Side-chain preferences of a minibinder against the toxin CcdB

The target is the toxin CcdB from Burkholderiales: MARFDVYRHPDTALRKLTPYLLDVQNNFIDRVASRVVIPLRHAAAFGPRMRDLNPLFDIAGEDVVLDSAALAAFPAAGLKQPVASLLTHRDDIVVALDTLFGSY

The starting minibinder has the sequence: SSDEEEREERAREVMRYQLAFAELFRRMQGVRDPEIRRDASELFGALLVFLLSPESFEEFEAAFRRFERIFRRFLRKHRERFPDLHRRIFG

In silico complex, binder last:
């Protein structure tokens, strides 16, 4: 379990619009029962996207959008066997979070 | 062991603040009070540092304690607006 690991959404009912969850929590505490996550939405179903706030990624051939405004806490027990990593996109994710929190 | 218990207590503490923060963040979309928004901006900056900036465990500890301190201050000041979140943190 590492920051920027991507997990298939554990709730199959939500996968139609939200196939994945992105873990943005650092790795310094391994026992926290929840993680800070951001949903990755199917790009085709996402509305108007803002380039900095909602970067676009390719996961397993699917175009997905980081829905940064939907940042949330999620049970760690539901995050098993990451399917990808967005570590190489760290800078885009940092810009998205900076944009999100700078809008206040 | 006492080390195991300390680690578990720290993890529960972090989780409690993360859950409270996530709910606050969701509600802030509806808040227009400029004082609350200004105070939330400071808190969001502390969260950003806590999530993204530490490069060592010592930096992580410092970032969490600063985030914790700022969040507790926010909840004390704005208790009438967020009483359930205040209760979650202070009991």

All structures and changes in binding described here are computed predictions, unconfirmed by measurement.

The first round tests F25T in the binder's first helix, and modeling suggests that it greatly loosens binding relative to the starting design. Phe25 lies against the target's Leu100, Phe101 and Tyr104, whereas the threonine variant cannot be placed reliably on the target. A short, partly polar side chain probably cannot cover this hydrophobic patch. The starting design remains the current lead.

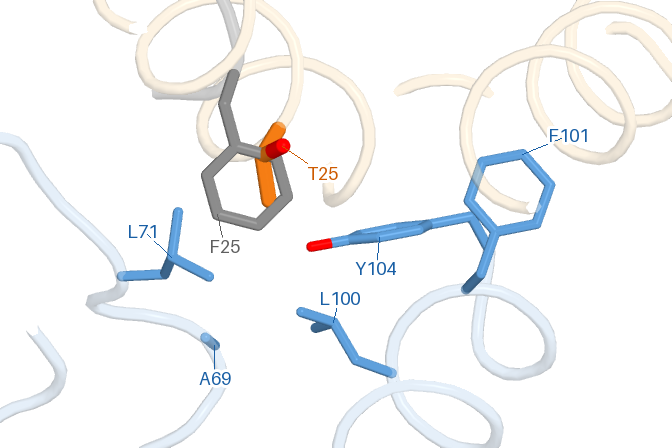
F25T near target Leu100, Phe101 and Tyr104, with the old side chain in gray, the new one in orange and target residues in blue. Each close-up shows one of several predicted models, with close polar atoms joined by dashes; the text goes by what most predictions agree on, which may be fewer bonds.

The predicted effect of F44N, in the second helix, is a large reduction in binding. Phe44 meets the rings of target Phe101 and Tyr104, and with asparagine no dependable binding arrangement emerges. A small amide is presumably a poor partner for these aromatic residues, and Phe44 is kept.

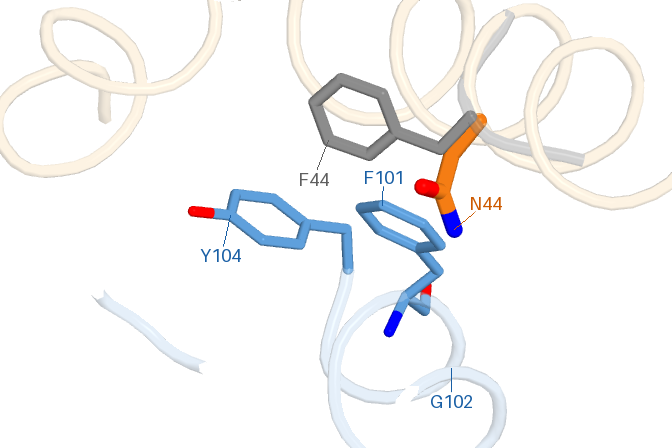
F44N, overlaid on the earlier design's pose, beside target Phe101, Gly102 and Tyr104.

The M15N variant, altered in the first helix, is likely to bind far more avidly than the current lead. Met15 simply rests on target Ala33 and Ser34. Asn15 touches Val32 and Ala33 and forms hydrogen bonds to both the backbone and side chain of Ser34. The short amide appears to satisfy polar groups on this target strand that methionine only covers. This variant becomes the current lead.

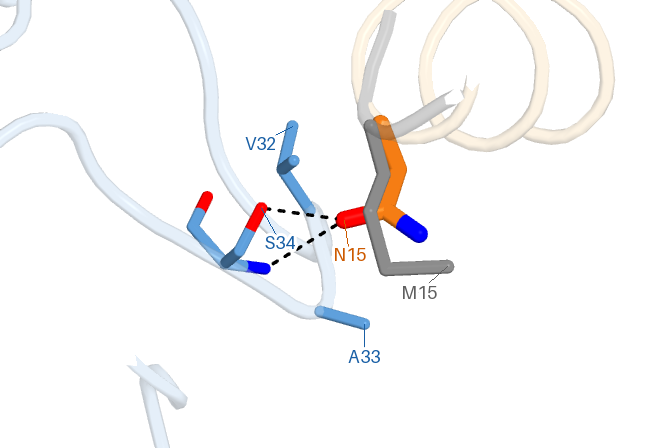
M15N beside target Val32, Ala33 and Ser34.

For F57R, in the third helix, the computed affinity holds steady. Phe57 only grazes target Phe28, while arginine lies against it and hydrogen bonds to its backbone. The cost of ordering a flexible side chain may cancel that gain, and the mutation is not retained.

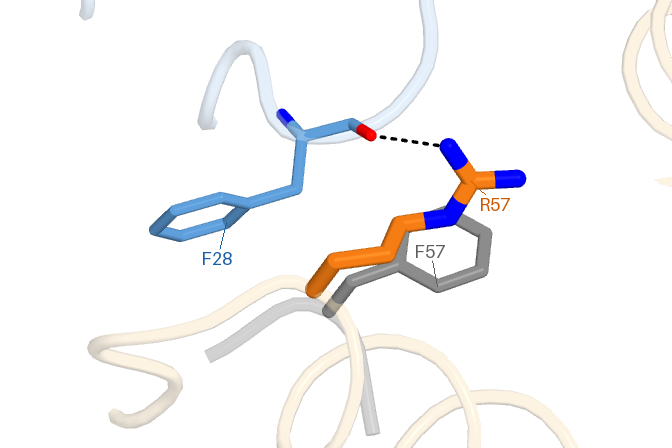
F57R beside target Phe28.

The modeled complex suggests that S41R, in the second helix, tightens binding. Ser41 already contacts Tyr104, the last residue of the target chain. Arginine preserves that contact and adds a hydrogen bond to the tyrosine's backbone, so its reach and positive charge plausibly suit the chain's end. S41R joins M15N in the current lead.

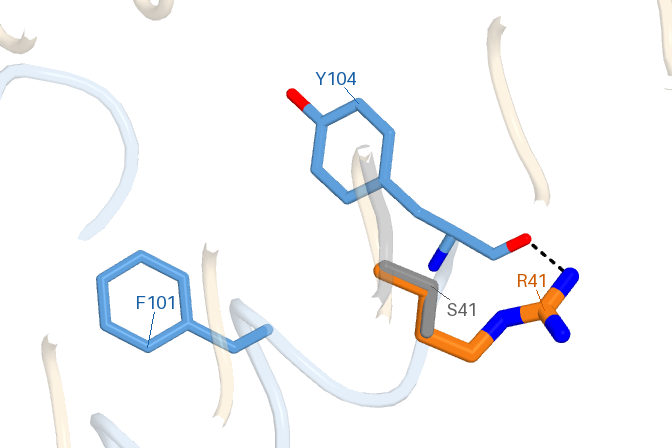
S41R with target Phe101 and Tyr104.

Judged against this lead, the predicted effect of A11W in the first helix is neutral. Ala11 sits against target Arg31 and Val32, and tryptophan extends the contact to Ile29 and Asp30, with a hydrogen bond to the Asp30 backbone. This target loop seems to accommodate bulk without rewarding it, and Ala11 stays.

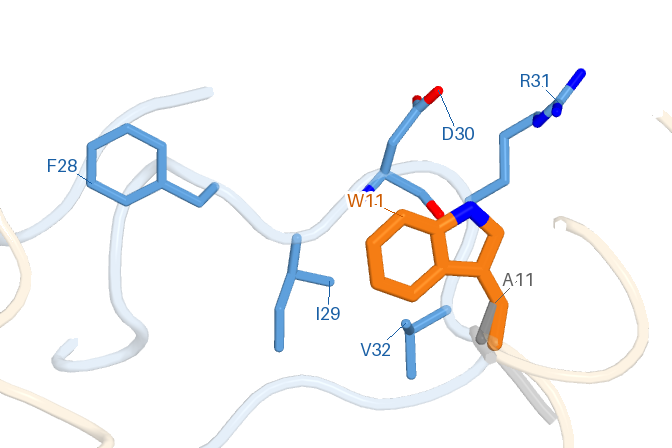
A11W along the target segment from Phe28 to Val32.

The R7Y variant, also in the first helix, is likely to bind about as well as the current lead. Arg7 forms a salt bridge with target Asp30 but lies near the like charge of Arg31. Tyrosine instead hydrogen bonds to Asp30 and leans on Ile29 and Arg31. Giving up both an attraction and a repulsion may make for an even trade, and Arg7 is retained.

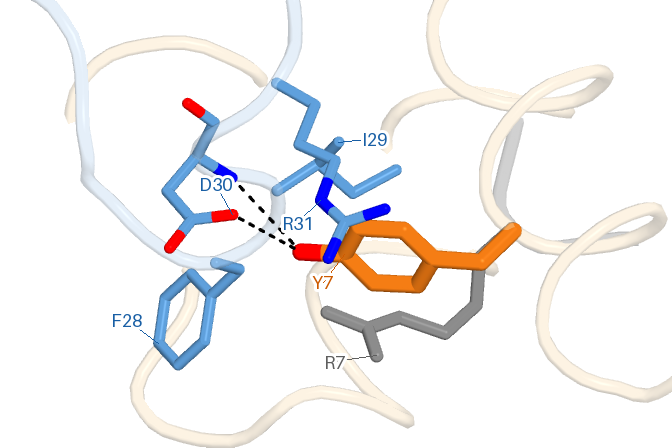
R7Y near target Ile29, Asp30 and Arg31.

For F25L, the predicted affinity declines. Leucine maintains the contacts of Phe25 with target Leu71, Phe101 and Tyr104 but loses Leu100. The penalty is milder than with threonine, which suggests that hydrophobic character helps here but that the full ring fills the site better. The current lead is unchanged.

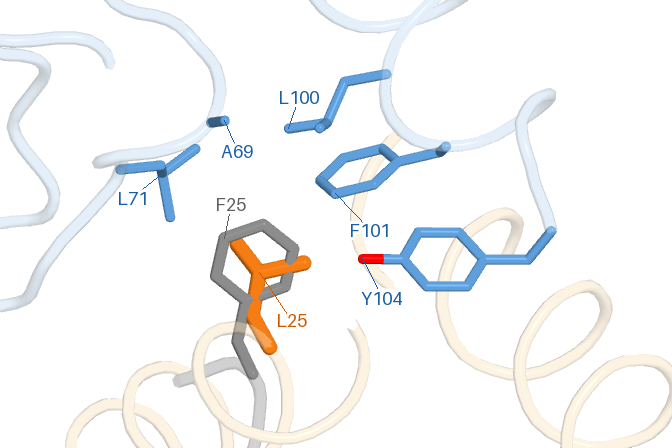
F25L among target Leu71, Leu100, Phe101 and Tyr104.

The next round pairs A40F in the second helix with F60A in the third, and the model indicates tighter binding. Ala40 has no stable contact, whereas Phe40 reaches target Tyr104. Ala60 remains against target Phe28 and Ile29 but gives up the contact of Phe60 with Asn26. Nearby packing also shifts, with binder Phe25 exchanging target Phe101 for Ala69. The benefit could come from the added ring, the removed ring or both, and both mutations enter the current lead.

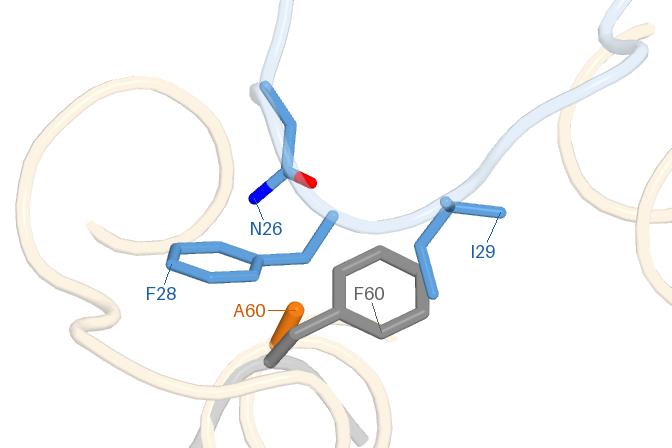
F60A beside target Asn26, Phe28 and Ile29.

The computed effect of F25V together with F50H, in the second helix, is a reduction in binding. Phe25 now rests on target Ala69, Leu71 and Leu100, a region that valine only skims. His50 keeps a backbone hydrogen bond to target Asn26 but loses the packing of Phe50 against Asn26 and Ile29. Either loss could contribute, although the first agrees with the other small residues tried at position 25. Neither mutation is kept.

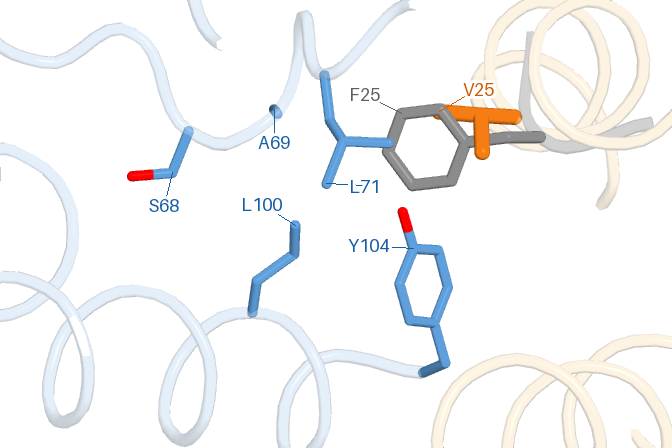
F25V with target Ala69, Leu71, Leu100 and Tyr104.

The E61T variant, in the third helix, is expected to bind about as well as the current lead. Glutamate and threonine alike make only glancing contact with target Ile29, so this position probably lies too far out to matter. Glu61 remains.

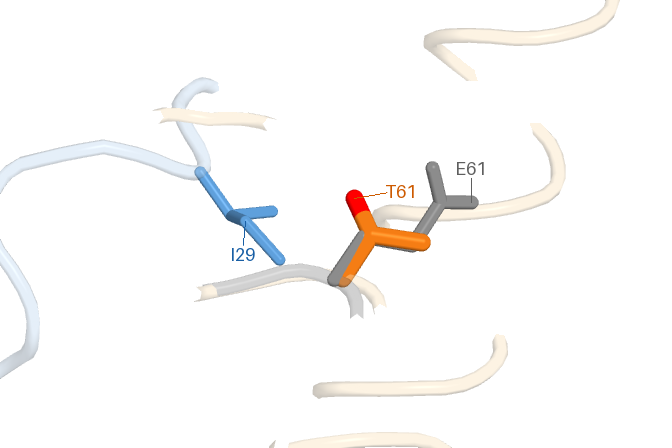
E61T near target Ile29.

For N15D, the modeled affinity holds steady. Aspartate loses the contact with target Val32 but retains Ala33 and the hydrogen bonds to Ser34. This supports the inference that polar pairing with the strand matters more than a neutral charge. The current lead keeps Asn15.

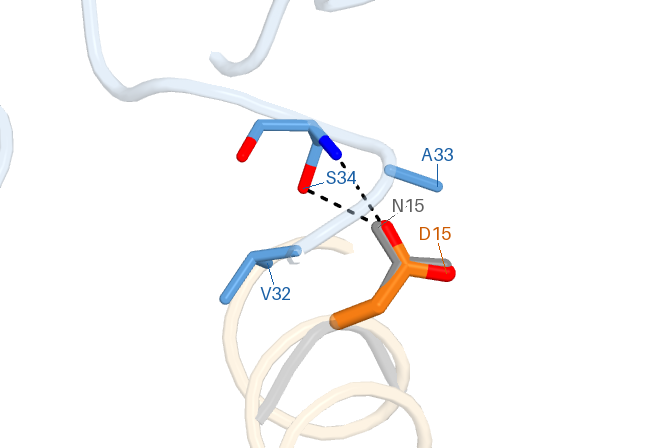
N15D beside target Val32, Ala33 and Ser34.

The modeled complex suggests that A11V combined with A60F loosens binding greatly. Val11 touches target Ile29 in place of Arg31, and the restored Phe60 regains Asn26. Elsewhere, binder Glu4 loses its salt bridge to target Arg31, and binder Gln18 loses a hydrogen bond to target Ser34. Two enlarged side chains meeting at Ile29 may displace the target loop. Since tryptophan is tolerated at position 11 in an earlier lead, size there is not a sufficient explanation, and neither mutation can be blamed alone. The pair is discarded.

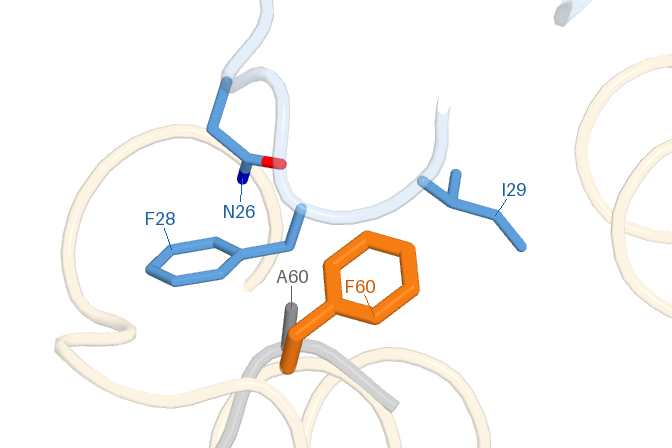
A60F beside target Asn26, Phe28 and Ile29.

The predicted effect of F57P is neutral. Phe57 contacts target Ile29 in the current lead, and proline contacts Phe28 instead. Proline often disrupts helices, but is probably tolerated here because it falls at the start of one. The mutation is not carried forward.

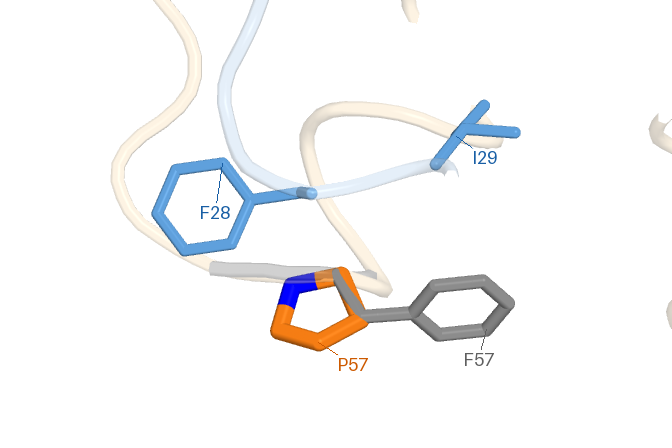
F57P with target Phe28 and Ile29.

The S56F variant, in the loop before the third helix, is likely to bind much as the current lead does. Like serine, the new ring merely brushes target Phe28, and apparently buries too little surface to help. Some neighboring contacts shift, and Ser56 stays.

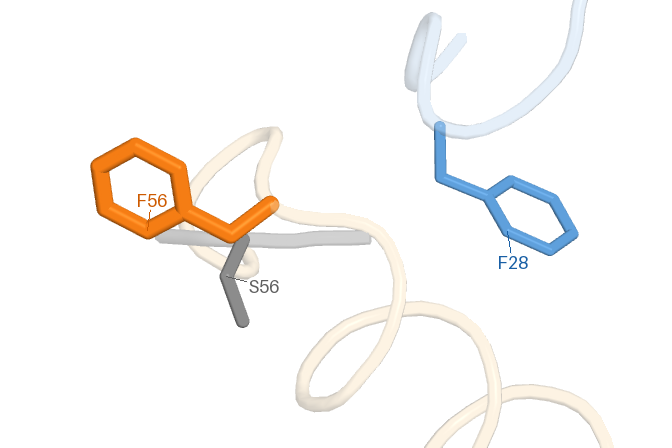
S56F near target Phe28.

For N15D combined with Q18L, both in the first helix, the computed affinity holds steady. Asp15 preserves the hydrogen bonds to target Ser34. Leu18 stays against target Val36 but forfeits the hydrogen bonds of Gln18 to Gln25 and Ser34. Hydrophobic packing may compensate, though the contacts do not settle this. The current lead is unchanged.

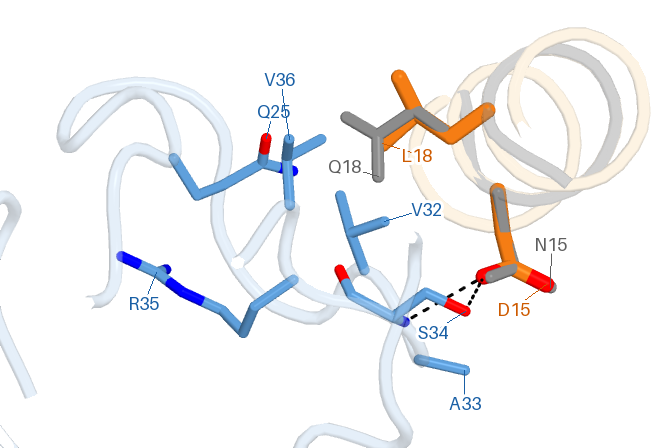
Q18L and N15D with target Gln25 and the segment from Val32 to Val36.

The model suggests that E61R does not change binding. Arginine, like glutamate, scarcely reaches target Ile29. Indifference to a reversal of charge again points to a peripheral position, and the mutation is not adopted.

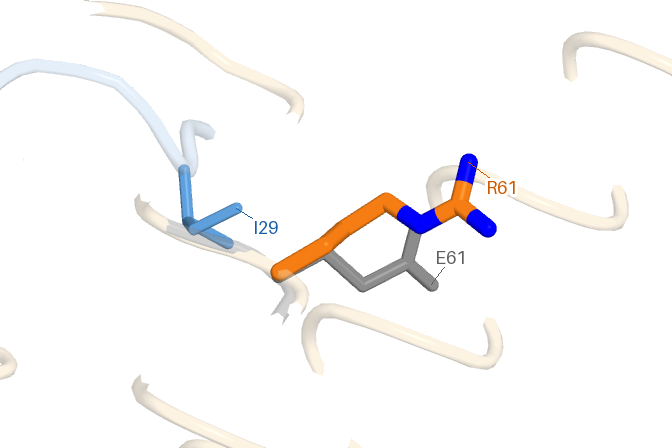
E61R near target Ile29.

The predicted effect of N15S together with R41Y is a reduction in binding. Ser15 still hydrogen bonds to target Ser34 but no longer touches Val32 or Ala33, and binder Gln18 loses a hydrogen bond to Ser34. Tyr41 lies against target Phe101 and Tyr104 without arginine's bond to the Tyr104 backbone. Either mutation could account for the decline, and both are dropped.

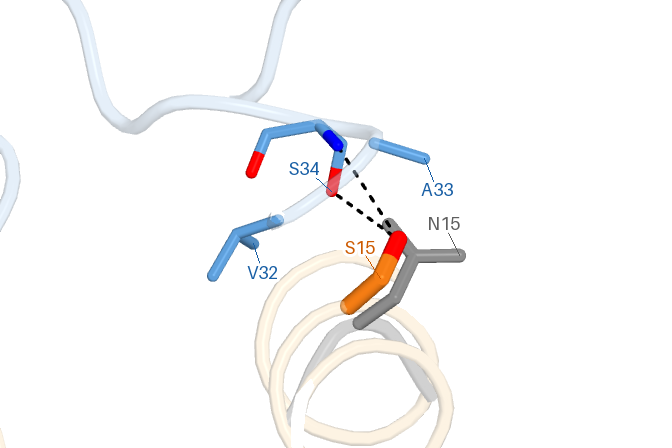
N15S beside target Val32, Ala33 and Ser34.

The best design overall carries M15N, A40F, S41R and F60A, and is predicted to bind far better than the starting design, with a confidently modeled interface. Its sequence is: SSDEEEREERAREVNRYQLAFAELFRRMQGVRDPEIRRDFRELFGALLVFLLSPESFEEAEAAFRRFERIFRRFLRKHRERFPDLHRRIFG

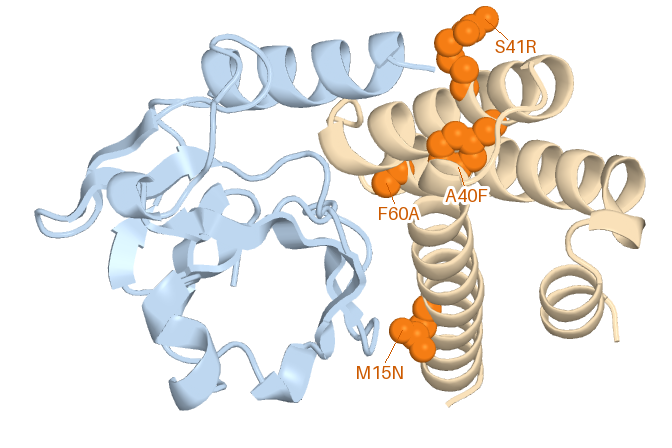
The whole final complex, with the target in pale blue, the binder in pale orange and side chains that differ from the start as orange spheres.

Taken together, the predictions favor aromatic side chains at binder positions 25 and 44, facing the hydrophobic surface around target Leu100, Phe101 and Tyr104. They also favor a short polar residue at position 15, asparagine or aspartate, that both lies against the target and hydrogen bonds to its Ser34, and an arginine at position 41 that reaches the backbone of target Tyr104. Phenylalanine at position 40 and alanine at position 60 are favored as a pair.

The changes to avoid are smaller side chains at binder position 25, a small polar one at position 44, and the combinations of Val11 with Phe60 and Ser15 with Tyr41. Extra contacts from positions 7, 11 and 57 to the target loop between Phe28 and Val32 bring no predicted gain, and positions 56 and 61 appear to contribute little.